# Fitting a nanobody to a Rhodococcus TfoX domain

We began with a nanobody modelled against a TfoX N-terminal domain-containing protein from an unclassified Rhodococcus.

The starting nanobody: EVQLVESGGGLVQAGGSLRLSCVASGITIKNDFMAWYRQPPGNERDWVATIFRDMTYYADSVKGRFTVSRDNAKNTLYLQMNSLEPEDTATYYCWDLDNYIWGQGTLVTVSS

The target: MAYDELLADRVRDILTDQESLREHKMFGGLAFLVRDKMVVCVGTGSRALLVRVDGVREPEYLQREGAHHAVMGRDRSMGEGWITVDADALANDTALEFWVAAALAYNASRAG

Co-folded model of the target and the binder:
Amino acid sequence: MAYDELLADRVRDILTDQESLREHKMFGGLAFLVRDKMVVCVGTGSRALLVRVDGVREPEYLQREGAHHAVMGRDRSMGEGWITVDADALANDTALEFWVAAALAYNASRAG
Amino acid sequence: EVQLVESGGGLVQAGGSLRLSCVASGITIKNDFMAWYRQPPGNERDWVATIFRDMTYYADSVKGRFTVSRDNAKNTLYLQMNSLEPEDTATYYCWDLDNYIWGQGTLVTVSS
Repeated sequence: MAYDELLADRVRDILTDQESLREHKMFGGLAFLVRDKMVVCVGTGSRALLVRVDGVREPEYLQREGAHHAVMGRDRSMGEGWITVDADALANDTALEFWVAAALAYNASRAG
Repeated sequence: EVQLVESGGGLVQAGGSLRLSCVASGITIKNDFMAWYRQPPGNERDWVATIFRDMTYYADSVKGRFTVSRDNAKNTLYLQMNSLEPEDTATYYCWDLDNYIWGQGTLVTVSS
């Protein structure tokens, strides 16, 4: 079973100007890394995008449509700073760009 | 210095078992997002298994045969490989996502 290839293409297009972009398969999905740290992972089904964000801002992010605390399996929380976004909340390019930007902001804060 | 060092590879007959170890130094891996990858001869690295806290996830090709685990007291990640097949022949790598560090690899050769 493959990850959502169309969503992965959209994410790749947004990240095209990042200097150290890497892609790694994991969880049955495709993780995108900038400067050797994961920013997002494109998955399958309704939990379309896993986003790594600043845990301090997580309560704010969770107010957005389709955003949830990330879980593994049915109920095991991944902890602070891990959010999943529903596929139908990402149909709009502006929404996808928001989440990728949030991940990049956290990624930049971890660079130094 | 942060290091991951794999060991436990070797030659084993098909149907046999091996346990790989990945010892971490310079960091504590207790809650880190960690994975095993493998690189078959002449091929790219493939994802094998992931552990985050006590949650585990496996590639379909190894599910039911391989088990990833972590011993926090020894700061060590393990991969138990059972029912080995010639197709499992590869150099196995340990990876820490949180610190983005790879081990040097340990070779597993499965003879028919």

Every structure and outcome here came from computation, with nothing measured at the bench. Residues are numbered sequentially along each chain, without an antibody numbering scheme.

The binder's F33, W47, T50 and Y57 gathered around the target's F27, while its CDR2 reached across to target M72, R76 and M78. Its CDR3 lay against target M26, L33 and M38 and their charged neighbours. This design was our first baseline, meaning the best so far, on which each trial's mutations were made.

## Trial 1

R53→N + Y100→K was predicted to weaken binding. The binder's R53, in CDR2, had only grazed target S77 to G79, while Y100, in CDR3, had rested on target R22, L33 and D36. The variant found no reliable pose. Losing the ring may have mattered, but the two mutations could not be separated.

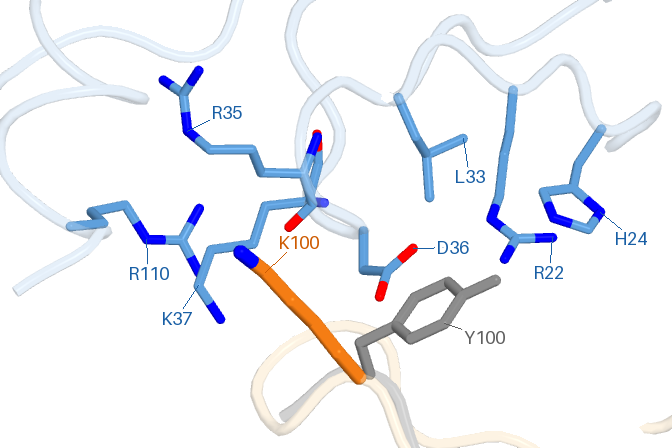
Y100→K laid onto the earlier pose near target R22, L33 and D36, with the old side chain gray, the new one orange and target residues blue. Here and below, any dashes link polar atoms that lie close in one sampled model; the discussion ignores those that don't recur across predictions.

## Trial 2

Checked in silico, F52→L looked like a downgrade. This CDR2 ring had touched target M72 and M78, and with leucine the placement became uncertain. Perhaps this interface could not spare the hydrophobic surface.

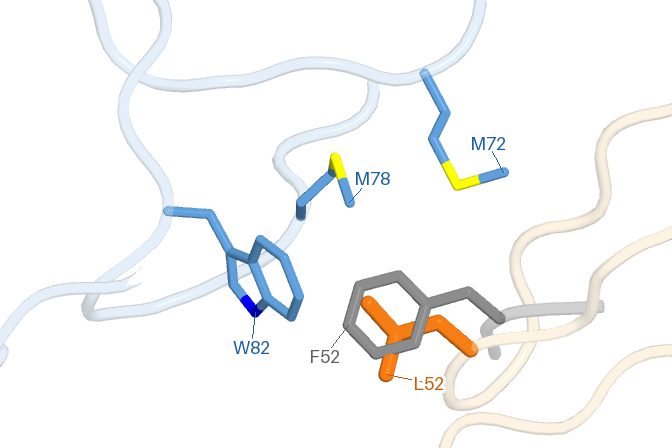
F52→L beside target M72, M78 and W82.

## Trial 3

Judged against the baseline, F33→I + D54→E + L97→E + D98→E conferred much better predicted binding. In CDR3, L97 had leaned on target M26 and M38. E97 instead hydrogen-bonded to the M38 backbone and took over the salt bridge to target R52 from position 98, freeing E98 to pair with target R110 and bond through its backbone to K37.

In CDR2, E54 kept the bridge to target R76 and added packing. In CDR1, I33 retained target F27 and W82 but gave up M26 and M78. Long acidic side chains plausibly suited this basic surface, though no mutation could be credited alone. All four entered the baseline.

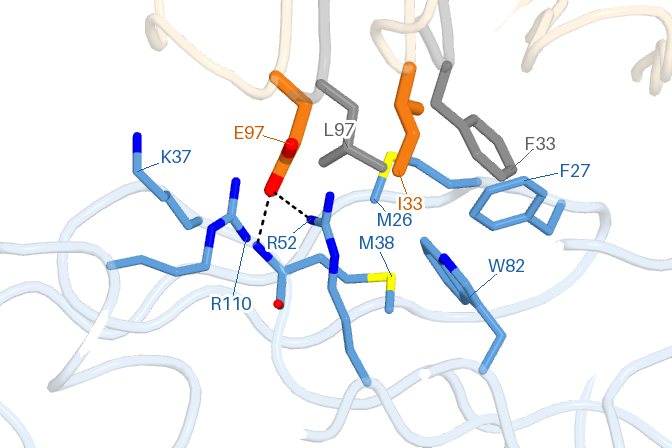
L97→E and F33→I with target F27, M38, R52 and W82.

## Trial 4

F52→Q + Y100→W strongly destabilized the modelled complex. Binder F52 now sat against target F27, M78 and W82, and Y100 hydrogen-bonded to target R22. No dependable pose remained. Glutamine put a polar group on a greasy patch and tryptophan lacked the hydroxyl, so either could have hurt.

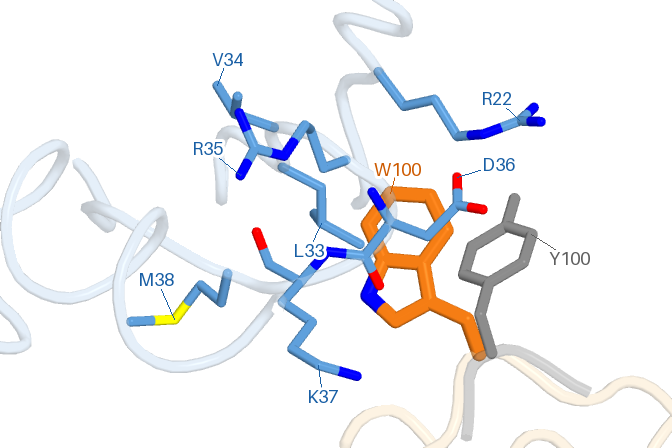
Y100→W laid onto the earlier pose near target R22, L33 and D36.

## Trial 5

I33→P + E97→D was expected to weaken binding greatly. Binder I33 had touched target F27 and W82, and E97 had linked target M38 and R52. The variant had no convincing placement. Proline may have distorted the backbone, or the shorter aspartate may have fallen short of its partners.

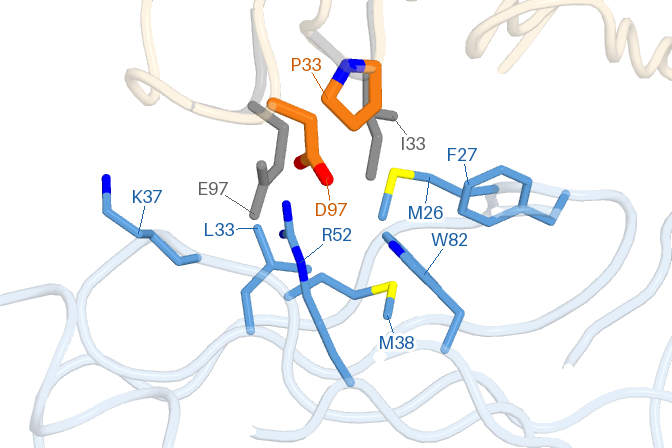
E97→D and I33→P laid onto the earlier pose near target F27, M38, R52 and W82.

## Trial 6

On computation, E54→A + W95→T + E98→G + Y100→H looked like a major downgrade. It removed the acids paired with target R76 and R110, the CDR3 tryptophan covering target H24, M26 and L33, and the tyrosine beside target R22. With so much changed, the lack of a trustworthy pose had no single identifiable cause.

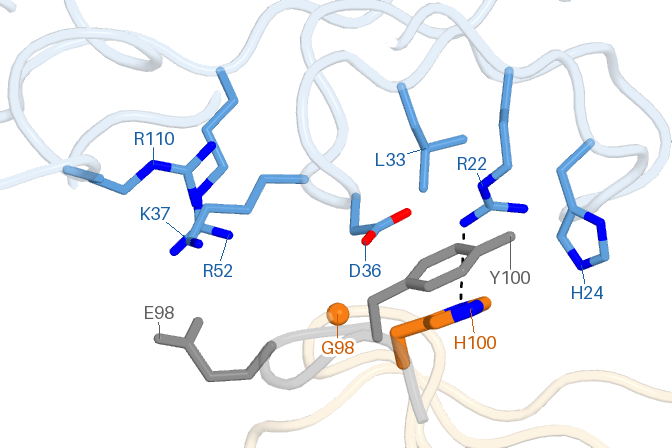
Y100→H and E98→G near target R22, H24, K37 and R110.

## Trial 7

On the current baseline, F52→L conferred essentially no change in predicted binding. Leucine touched the same target residues as the ring, F27, M78 and W82, and binder W47 regained F27. Why had it hurt in trial 2? Possibly the mutations from trial 3 now held the complex well enough to tolerate it. The baseline kept F52.

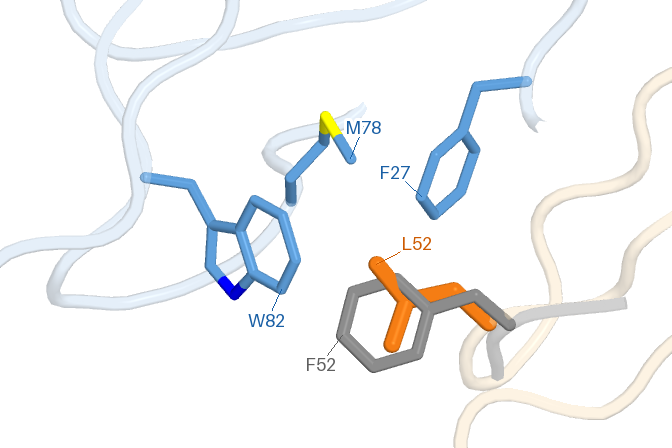
F52→L against target F27, M78 and W82.

## Trial 8

I33→L + F52→L stabilized the modelled complex. Binder position 33 traded target F27 for M26 while keeping W82, and L52 held target M78 and W82. Binder W47 picked up F27, and framework E44 bridged to target K25. Since F52→L alone had been neutral, the gain probably came from the new leucine at 33 or from the pairing. Both were carried forward.

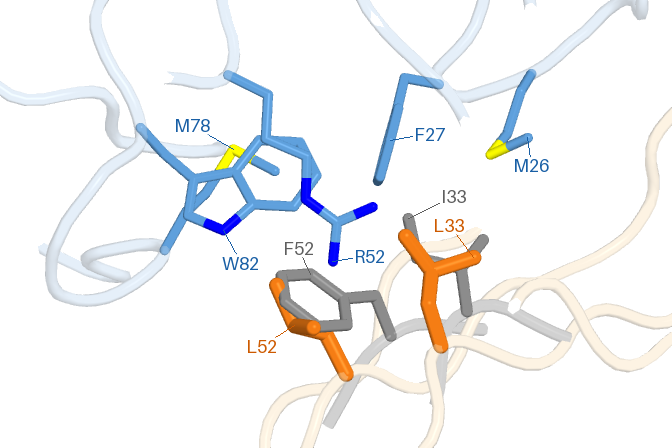
I33→L and F52→L among target M26, F27, M78 and W82.

## Trial 9

T50→Y + T56→R was predicted to weaken binding sharply. In CDR2, T50 had nestled against target F27, and the backbone of T56 had bonded to target R76. No credible pose emerged. Tyrosine may have crowded F27, and the new arginine may have repelled R76.

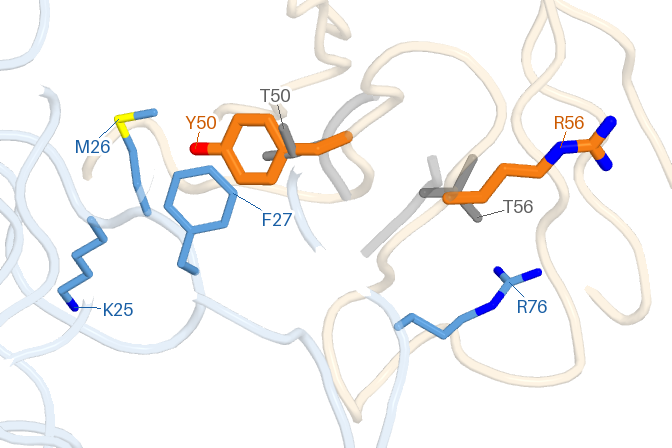
T50→Y and T56→R near target F27 and R76.

## Trial 10

In silico, R53→T + Y100→E looked like a steep downgrade. Binder R53 had by now acquired a hydrogen bond to the target's M78 backbone, whereas threonine made no lasting contact. E100 formed a salt bridge with target K37, but surrendered tyrosine's hydrogen bonds to R22 and H24 and sat close to the acidic D36. One new ion pair apparently could not cover those costs.

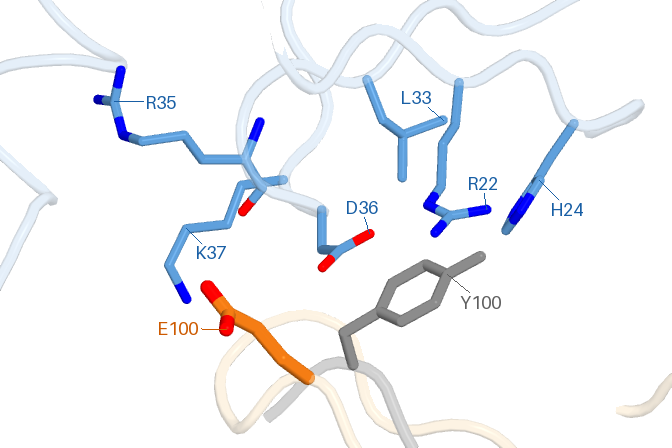
Y100→E near target R22, H24, D36 and K37.

## Trial 11

Against the baseline, Y57→M conferred improved predicted binding. This CDR2 position kept target F27 and M72 and let go of M78, while binder M55 gained F27 and M72. Flexible methionine probably let the hydrophobic cluster settle together. The gain came despite binder E44 and D46 losing their bridges to target K25, and M57 joined the baseline.

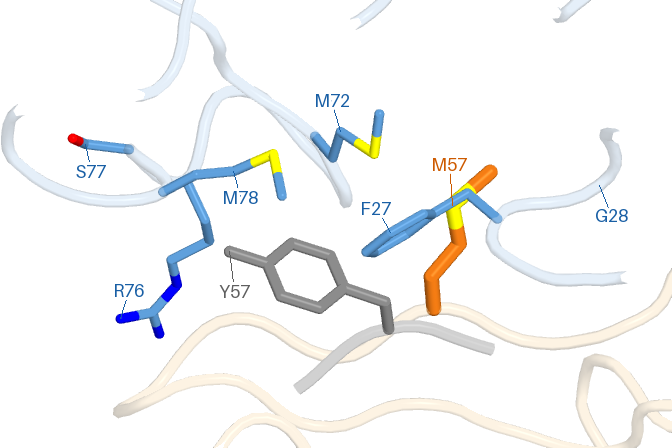
Y57→M beside target F27, M72 and M78.

## Trial 12

R53→F + Y100→Q severely destabilized the predicted complex, leaving its pose unresolved. Phenylalanine could not repeat arginine's hydrogen bond to target M78. Glutamine, though polar, offered no ring to spread over target R22, H24, L33 and D36. Both losses may have contributed.

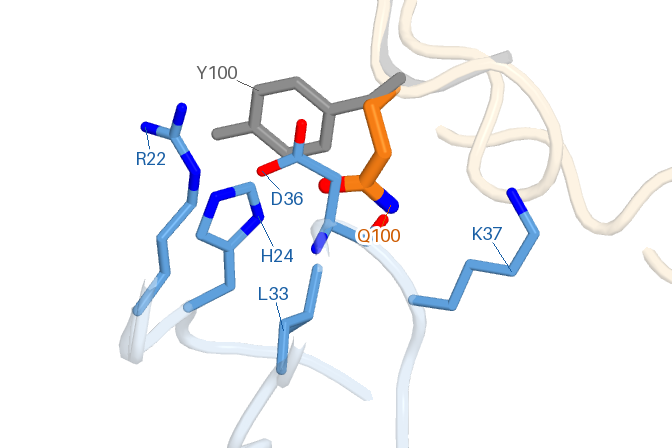
Y100→Q laid onto the earlier pose near target R22, H24, L33 and D36.

## Trial 13

L33→V + T50→I + W95→H + Y100→L was computed to weaken binding greatly. The first two altered the binder's fit around target F27, and the others shrank the aromatic cover over target H24 and L33. The variant could not be placed with confidence, and the blame could not be divided.

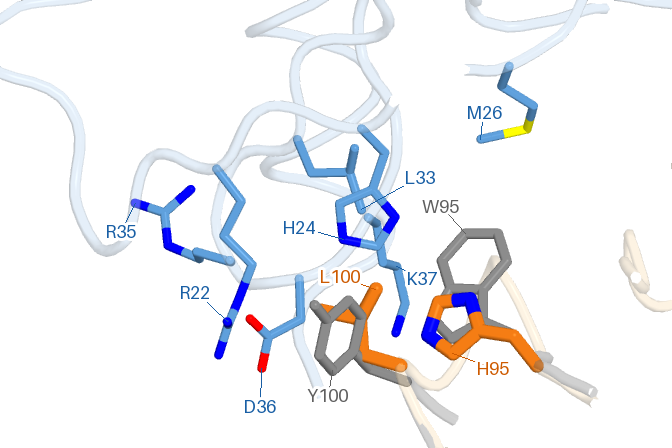
Y100→L and W95→H laid onto the earlier pose near target R22, H24, M26 and L33.

## Trial 14

When modelled, T50→F + L52→F looked like a large downgrade. F50 still touched target F27, but F52 kept only W82, losing M78. Binder L33 and M55 came off F27, and R53 lost its hydrogen bond. Two added rings probably overfilled the space and displaced their neighbours.

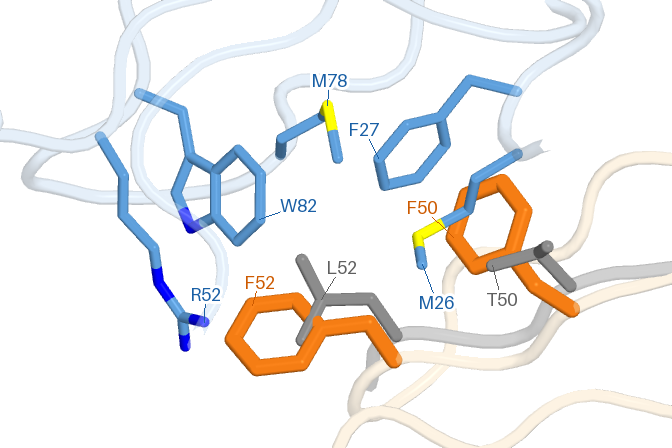
L52→F and T50→F among target F27, M78 and W82.

## Trial 15

Relative to the baseline, T50→S + R53→H + T56→L + W95→M conferred greatly diminished predicted binding. S50 only brushed target F27, H53 lost the bond to target M78, and L56 found no stable partner. M95 kept target H24 but not M26 or L33, and binder W47 slipped off target K25, M26 and G28. New hydrogen bonds from binder Y37 and E97 to H24 apparently did not make up for the thinner packing.

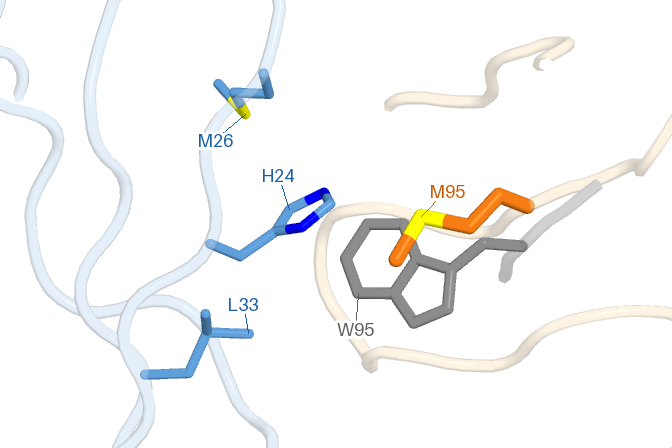
W95→M beside target H24, M26 and L33.

## Trial 16

R53→F destabilized the modelled complex. The ring merely skimmed target M78, where arginine had bonded to the backbone. That bond seemed worth keeping, since a regained bridge from binder D46 to target K25 did not compensate. The loss was milder than in trial 12, suggesting that Y100→Q had done further damage there.

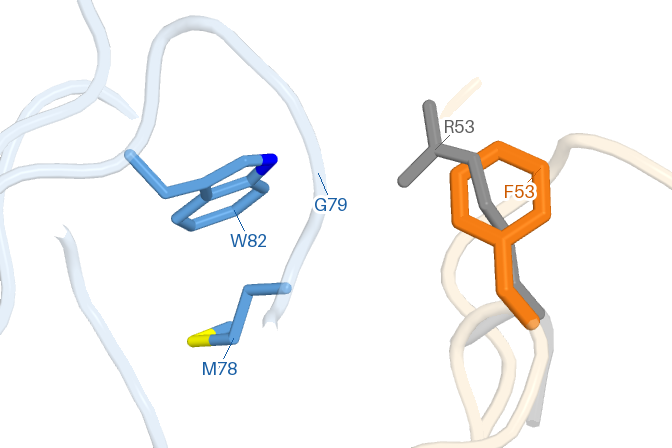
R53→F near target M78, G79 and W82.

## What this target wants

The best design was the baseline from trial 11, carrying F33→L + F52→L + D54→E + Y57→M + L97→E + D98→E. It had a confidently modelled interface and far better predicted binding than the start.

Its sequence: EVQLVESGGGLVQAGGSLRLSCVASGITIKNDLMAWYRQPPGNERDWVATILREMTMYADSVKGRFTVSRDNAKNTLYLQMNSLEPEDTATYYCWDEENYIWGQGTLVTVSS

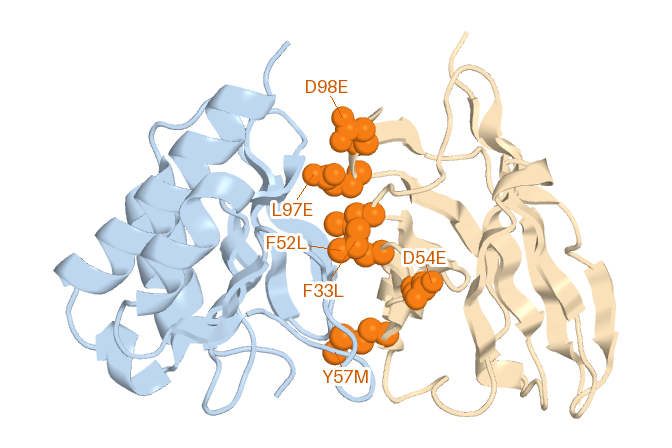
The whole final complex, with the target pale blue, the binder pale orange and the side chains that differ from the start as orange spheres.

Around the target's M26, F27, M72, M78 and W82, the predictions favored a snug hydrophobic cluster: binder L33, L52, M55 and M57 alongside W47 and a small T50. At its edges, binder Y37 and R53 hydrogen-bonded to the target backbone at K25 and M78.

In CDR3, they favored glutamates at 97 and 98 facing target R52 and R110, an aromatic W95 over target H24, M26 and L33, and Y100 to both pack against and hydrogen-bond with target R22 and H24.

They disfavored variants with a ring at binder position 50, an acid beside target D36, or any tested replacement of R53, W95 or Y100. Of those, only R53 was changed alone, so the other warnings rest on combined mutations.